# Substitutions in a minibinder against a fungal lectin domain

The target is a calcium-mediated lectin domain-containing protein from Ophiocordycipitaceae, possibly just one domain of it.

Target sequence: MPAKVHISANKAIISGASGNFRSATIKANADVLQLVTIRVDETDFRFTGMGEADKIIGSTQLPDSFDKIEVTSEFVDGQKARPSVELRNMGFSSLGAGGKLVIVAENGDDESFDDTIIEFHA

Starting minibinder, 69 residues: NSFEDFLEKLGKKYGLSLSEFKQFLIFERIDLDEFRKVLEEEGLSFEEQDKIFEEFFKSLSNYQFSPRQ

This is the structural model for those sequences.
Amino acid sequence: MPAKVHISANKAIISGASGNFRSATIKANADVLQLVTIRVDETDFRFTGMGEADKIIGSTQLPDSFDKIEVTSEFVDGQKARPSVELRNMGFSSLGAGGKLVIVAENGDDESFDDTIIEFHA
Amino acid sequence: NSFEDFLEKLGKKYGLSLSEFKQFLIFERIDLDEFRKVLEEEGLSFEEQDKIFEEFFKSLSNYQFSPRQ
């Protein structure tokens, strides 16, 4: 069954993707702290960071088998964490040969849609 | 460094390692006004509290936490 992505608010749920992705890379394009939680079944992988020019703020290997991935994106505004306004599924780039799935997030202030970039790699 | 030593000691009061304490503060949404009260009880001036917050957020500018279940 092909992978499915369902986005709601600041969350993206990826199902049917077991064995499709071996790793995730998190990048930032914001001058405020970005907060990312990647939940693979019951395990949370968490990252914080900020930067420019697609700054890599973290990466992780994924378990060999899982039922579901849930991505949650937030950012710091003042001294509070706030949900990203919108996430977008940028589609499957080069996936015909085992490419990647890209999820992007927007904090809501500049409509760049690259404040946080989460890449899942085959 | 003295910032991380301070936070590590403070985290121990909650039974947490430094990394766990940072994760608790930023992801478990402890009320940061309540954190200021904790710092005030530790004898820090308002200016020192501001410096602690500045260093805290700076320390998270490229940070990956241990996975949790």

All structures and binding effects here are predictions, with no measurement behind them.

The site lies mainly on the target's strands. The binder's tail, including a short strand, runs along target residues Asp44 to Thr48 and hydrogen bonds to their backbone. Its second helix lies against the target's Leu35 and Arg46, and its third and fourth helices reach the target loop carrying Gln79. Each trial makes substitutions in the best design so far and is compared with it.

## Trial 1: Phe53Asp/Tyr63Arg

Phe53, in the binder's fourth helix, packs against target Gln79, while Tyr63, in the short strand, pairs backbones with target Thr48. The pair is computed to be strongly unfavorable and is dropped. No reliable binding arrangement emerges. Putting a charge in place of a packed ring may be costly, but either substitution could be responsible.

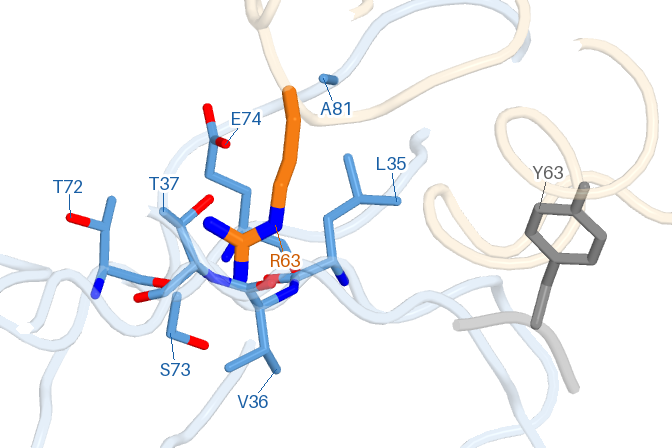
Tyr63Arg, superimposed on the earlier design's pose near target Leu35, Val36 and Glu74, with the old side chain gray, the new one orange and target residues blue. Here and below, any dashes link polar atoms that lie close in one sampled model; the discussion ignores those that don't recur across predictions.

## Trial 2: Ile30Gly/Tyr63His

Ile30, in a binder loop, has no lasting contact with the target, and Tyr63 makes the backbone bond to target Thr48. This variant comes out ahead in the prediction, and both substitutions are kept.

His63 preserves that bond, and Gly30 forms a backbone hydrogen bond with target Ala81. Binder Asp31 now rests on target Lys80, while binder Leu32 trades packing on target Gln79 for a backbone bond to it. Glycine's flexibility plausibly lets the loop settle against the target, although this trial cannot separate the two substitutions.

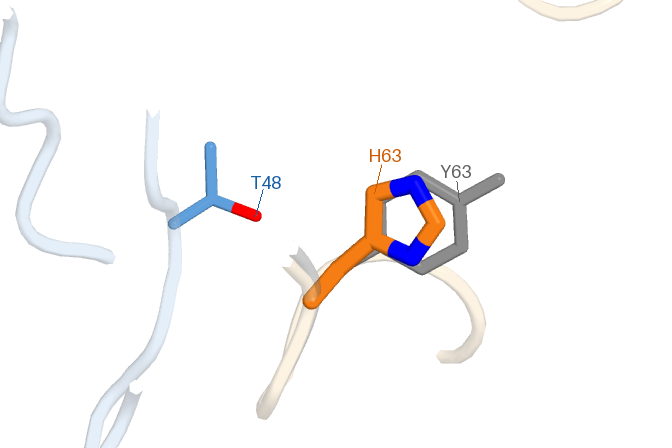
Tyr63His beside target Thr48.

## Trial 3: Leu60Val/Gln64Leu

Leu60, in the fourth helix, packs on target Leu33, and its backbone bonds to target Thr48 and Gly49. Gln64, in the strand, lies on target Phe47 and hydrogen bonds to the backbone of target Ser59. These substitutions are expected to hurt badly and are discarded. The binder's placement becomes uncertain, perhaps because valine has less reach and leucine has no amide for hydrogen bonding.

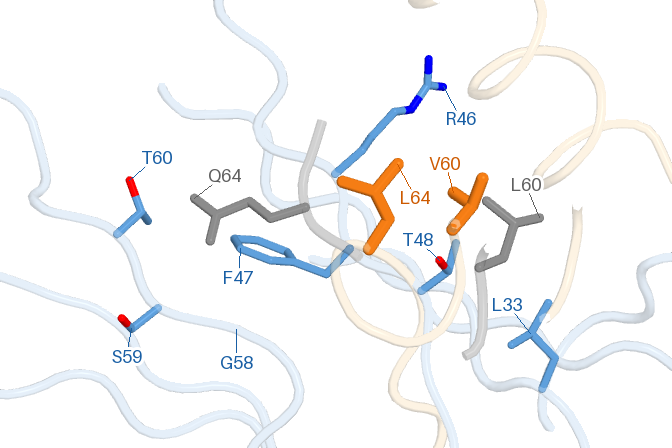
Gln64Leu and Leu60Val overlaid on the earlier pose, with target Leu33, Phe47, Thr48 and Ser59.

## Trial 4: Leu18Ala/Val38Ile/Ser61Lys

Leu18 and Val38, in the second and third helices, make no steady target contact. Ser61, in the fourth, shares a backbone bond with target Met50. The combination is computed to be favorable, and all three are carried forward.

Lys61 packs against target Met50, though the backbone bond is absent from this model. Lysine's long hydrocarbon stem may suit the methionine. Ala18 and Ile38 still make no steady contact but could contribute through the binder's fold.

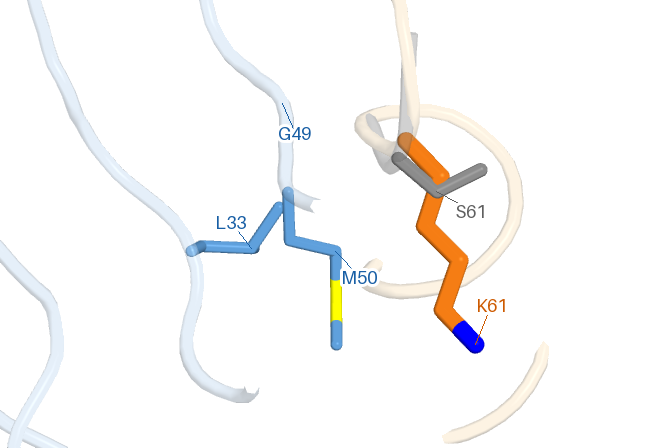
Ser61Lys with target Leu33, Gly49 and Met50.

## Trial 5: Gly30Ile/Pro67Ala

Gly30 bonds to the backbone of target Ala81, and Pro67, in the tail, sits on target Phe45. The prediction puts this variant far behind, with no dependable pose, so it is set aside. Isoleucine may undo the loop's fit, but the starting design docks with Ile30. That casts suspicion also on losing proline, whose rigid ring packs well on aromatic side chains.

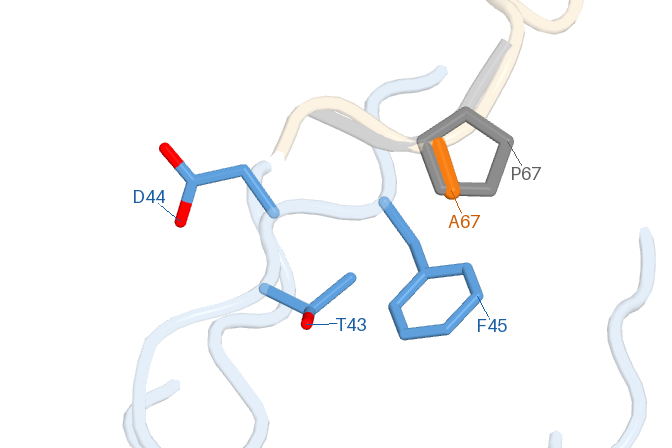
Pro67Ala near target Thr43, Asp44 and Phe45.

## Trial 6: Phe27Leu/Lys61Trp/Asn62Ser

Phe27, in the second helix, covers target Leu35, Arg46 and Thr48. Lys61 touches target Met50, and Asn62, in the strand, now touches target Ile57. A large unfavorable effect is computed, and nothing is retained. The model cannot place the binder with confidence. Leucine may leave the ring's space underfilled, or tryptophan may crowd its neighbors, and serine's part is unknown.

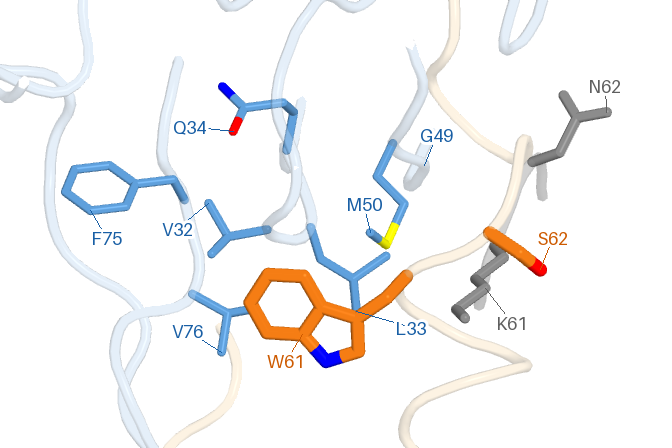
Lys61Trp and Asn62Ser laid onto the earlier pose, near target Leu33, Gly49 and Met50.

## Trial 7: Asp31Glu/Leu60Val/Gln64Trp

Binder Asp31 packs on target Lys80, Leu60 on target Leu33 and Thr48, and Gln64 on target Phe47, with its bond to target Ser59. This set comes out far behind in the prediction and is dropped. No trustworthy interface remains to inspect. As in trial 3, positions 60 and 64 change together, so both are suspects, and Glu31 cannot be judged separately.

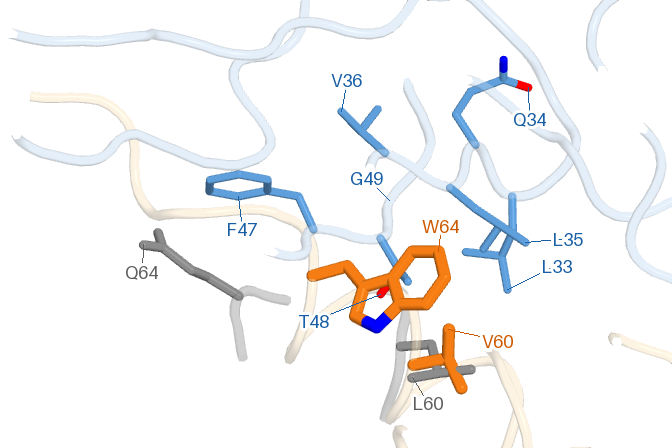
Gln64Trp and Leu60Val superimposed on the earlier pose, with target Leu33, Phe47 and Thr48.

## Trial 8: Leu60Gln/Arg68Asn

Leu60 lies against target Leu33 and Thr48, and Arg68, near the tail's end, pairs backbones with target Asp44. The substitutions are expected to hurt severely, leaving the docking unresolved, and neither is kept. Asparagine could in principle make the same backbone bond, so a polar glutamine at a hydrophobic contact is the more obvious, though unproven, explanation.

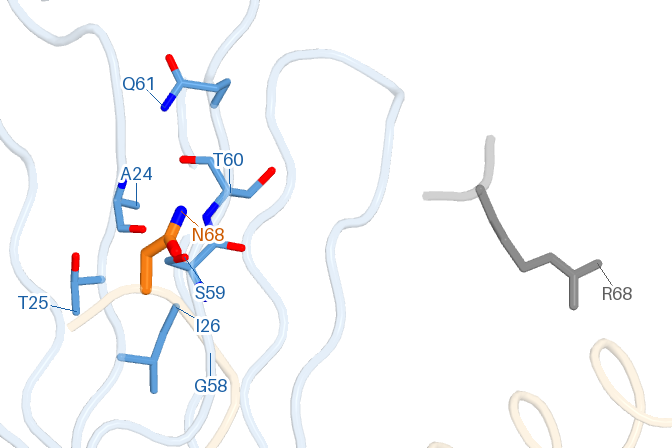
Arg68Asn overlaid on the earlier pose, near target Gly58, Ser59 and Thr60.

## Trial 9: Ile26Tyr/Leu32His/Lys61Asp

Ile26, in the second helix, packs on target Leu35. Leu32, in the third, bonds to the backbone of target Gln79, and Lys61 leans on target Met50. Together the substitutions are computed to be highly unfavorable and are abandoned. There is no convincing pose. Tyrosine adds bulk, histidine adds polarity and aspartate lacks lysine's long stem, and any of these might spoil the fit.

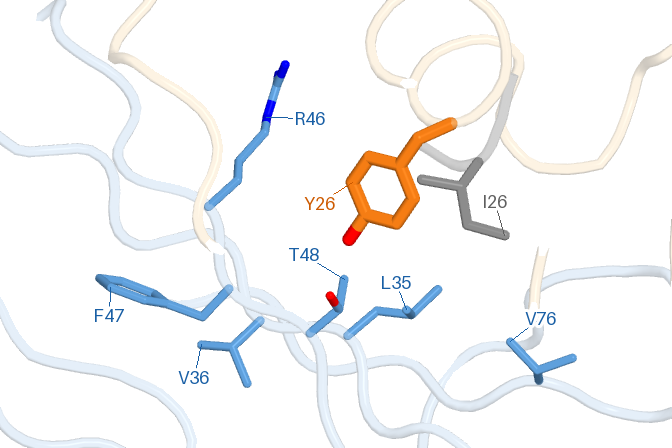
Ile26Tyr among target Leu35, Val36, Arg46 and Val76.

## Trial 10: Gln23Glu

Gln23, in the second helix, packs against target Arg46 and hydrogen bonds to it. The substitution is expected to help and joins the best design so far.

Glu23 keeps the packing and forms a salt bridge with the arginine, while binder Phe27 gains contact with target Val36. Here the gain belongs to a single substitution. Glutamate has nearly the shape of glutamine, so it probably adds charge attraction without disturbing the fit.

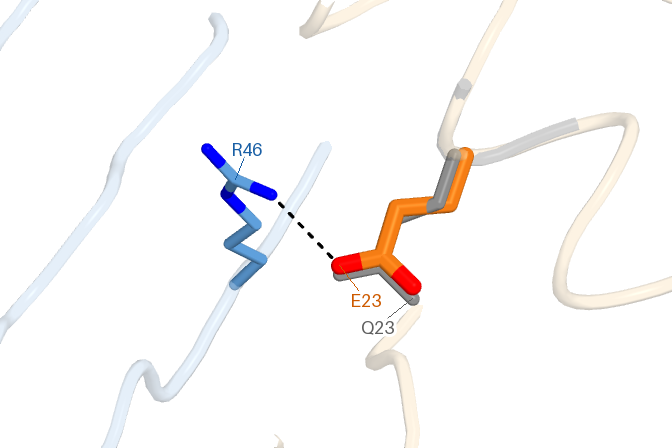
Gln23Glu next to target Arg46.

## Trial 11: His63Tyr

His63 pairs backbones with target Thr48. Restoring tyrosine comes out about level in the prediction, so histidine stays. Tyr63 makes the same bond, as one might expect of a main-chain contact. This suggests that the gain in trial 2 owes more to Gly30, although the surrounding design has since changed.

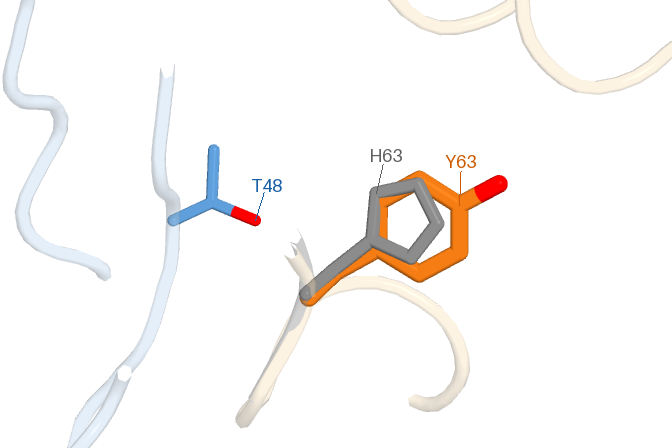
His63Tyr beside target Thr48.

## Trial 12: Phe27Leu/Lys61Phe

Phe27 spans target Leu35, Val36, Arg46 and Thr48, while Lys61 now both packs on target Met50 and bonds to its backbone. The computed effect is sharply unfavorable, and the pair is rejected. No clear binding mode appears. Like trial 6, this removes a ring at position 27 and adds one at 61, so the two possible causes remain entangled.

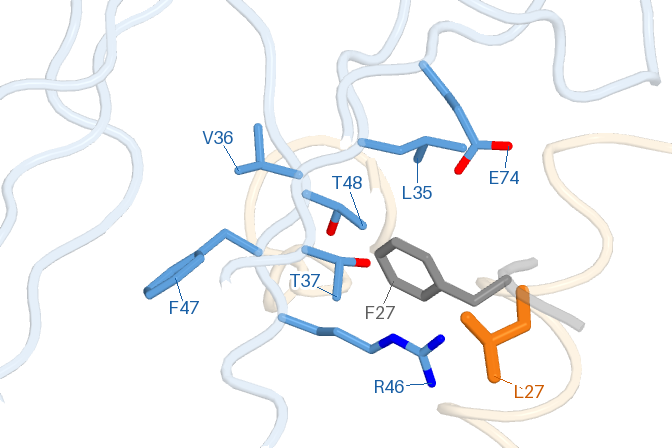
Phe27Leu laid onto the earlier pose, with target Leu35, Val36, Arg46 and Thr48.

## Trial 13: Phe65Leu

Phe65, just past the binder's strand, packs on target Arg46 and pairs with its backbone. This substitution alone is expected to hurt greatly and is not kept. The predicted pose is no longer reliable. Leucine can still offer backbone bonds, so the likely loss is the broad aromatic face, which suits an arginine side chain.

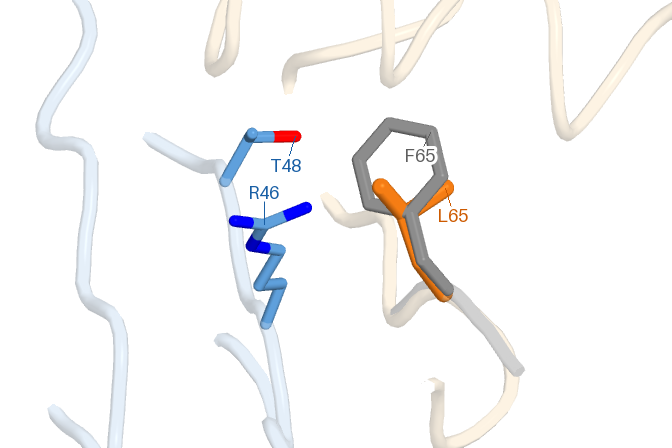
Phe65Leu with target Arg46 and Thr48.

## Trial 14: Leu60Lys/Arg68Asn

Leu60 contacts target Leu33, Thr48 and Gly49. Arg68 bonds to the backbone of target Asp44 but sits near the like charge of target Arg46. In the prediction the variant falls far behind, with no settled placement, and is dropped. Any relief of repulsion may be outweighed by putting a charge at position 60, though Asn68, shared with trial 8, could itself be harmful.

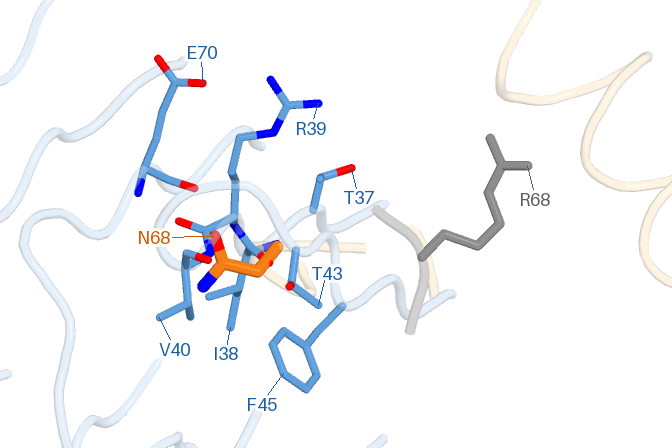
Arg68Asn superimposed on the earlier pose, near target Arg39, Thr43 and Phe45.

## Trial 15: Leu32Phe/Phe65Lys

Leu32 now packs on target Gln79 as well as bonding to its backbone, and Phe65 rests on target Arg46. The pair is computed to be very unfavorable and is discarded. The model finds no credible docking. Lysine removes the ring and brings positive charge toward the arginine. Given trial 13, that could suffice, so little is learned about Phe32.

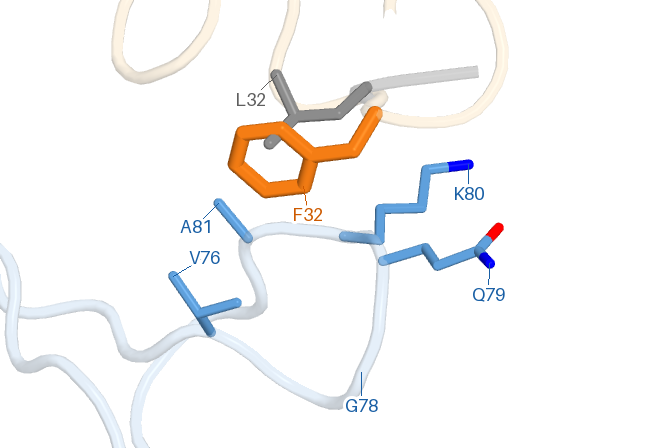
Leu32Phe near target Val76, Gln79, Lys80 and Ala81.

## Trial 16: Leu32Met/Asn62Thr

Leu32 holds its packing and backbone bond at target Gln79, and Asn62 touches target Ile57. This pair comes out ahead in the prediction, and both substitutions are adopted.

Met32 and Thr62 keep the same partners, so the contacts alone do not explain the gain. Flexible methionine may fit the target loop more comfortably, and threonine favors strands and offers a methyl group to the isoleucine.

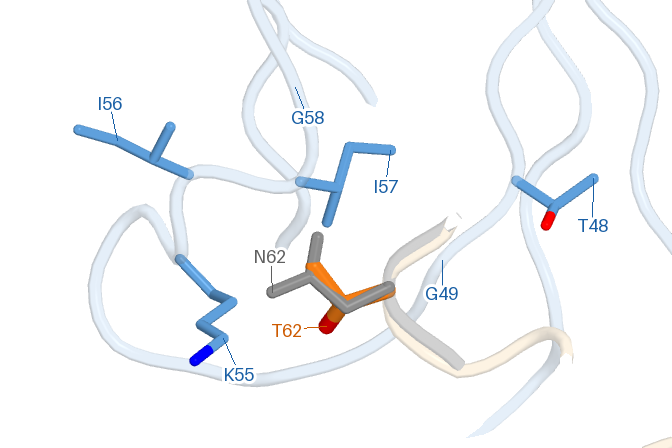
Asn62Thr with target Lys55, Ile56 and Ile57.

## Trial 17: Ser17Asn/Phe24Tyr

Ser17, in a binder loop, and Phe24, in the second helix, have no persistent target contacts. The substitutions are expected to help, and both are carried forward. Neither new residue makes a steady contact either, which leaves the gain unexplained. An effect on the binder's own fold is possible.

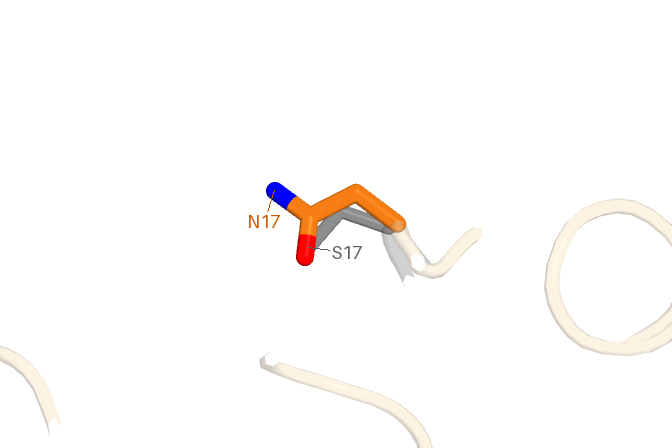
Ser17Asn, with no target residue close enough to be drawn.

## Trial 18: Glu23Lys/Lys61Leu/His63Phe

Glu23 forms the salt bridge with target Arg46, Lys61 contacts target Met50, and His63 pairs with target Thr48. The three are computed to be heavily unfavorable together, and none is kept. The binder's position is left in doubt. Turning attraction to the arginine into repulsion is a plausible cause, consistent with trial 10, but the other substitutions may contribute.

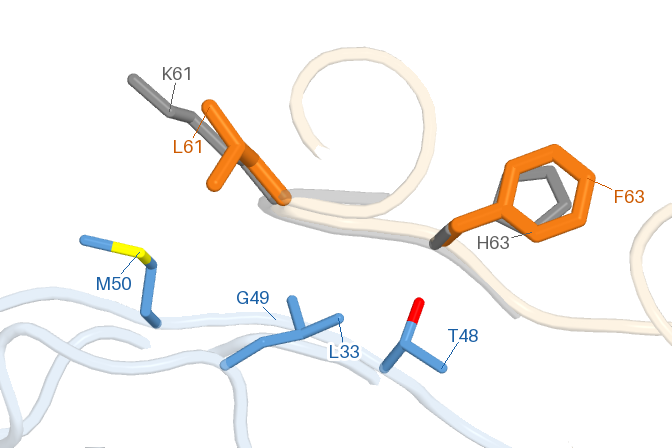
Lys61Leu and His63Phe near target Leu33, Thr48, Gly49 and Met50.

## The resulting design

The best design overall comes from trial 17. It carries Ser17Asn/Leu18Ala/Gln23Glu/Phe24Tyr/Ile30Gly/Leu32Met/Val38Ile/Ser61Lys/Asn62Thr/Tyr63His and comes out far ahead of the start in the prediction, with a confidently modelled interface.

Final sequence: NSFEDFLEKLGKKYGLNASEFKEYLIFERGDMDEFRKILEEEGLSFEEQDKIFEEFFKSLKTHQFSPRQ

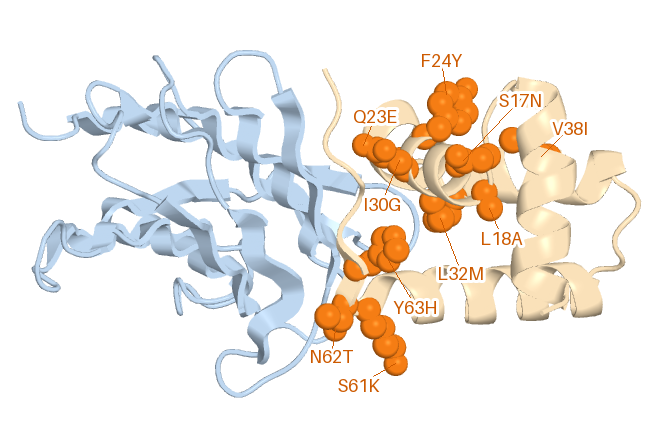
The final complex, with the target pale blue, the binder pale orange and side chains that differ from the start as orange spheres.

## What this target wants from a binder

The predictions favor surrounding target Arg46 with acidic and aromatic side chains. The clearest evidence, from single substitutions, supports glutamate at binder position 23 and phenylalanine at 65. Binder Glu28 also forms a salt bridge with the arginine, while Ile26 and Phe27 cover the neighboring surface around target Leu35.

They also favor backbone pairing along target Asp44 to Met50, supplied by binder positions 60, 61, 63, 65 and 68. Histidine and tyrosine serve about equally at 63. The preferred design has hydrophobic Leu60 on target Leu33, long-stemmed Lys61 on target Met50, Thr62 on target Ile57, the amide-bearing Gln64 at target Phe47 and Ser59, and Pro67 on target Phe45. At target Gln79 to Ala81, it uses a flexible Gly30 followed by Asp31 and Met32.

The predictions argue against swapping the ring at binder position 65 for leucine. More tentatively, they disfavor lysine at 23 or 65, leucine at 27, shorter or polar residues at 60, bulky rings at 61 and loss of the amide at 64. Those substitutions appear only in combinations, so their individual costs remain uncertain.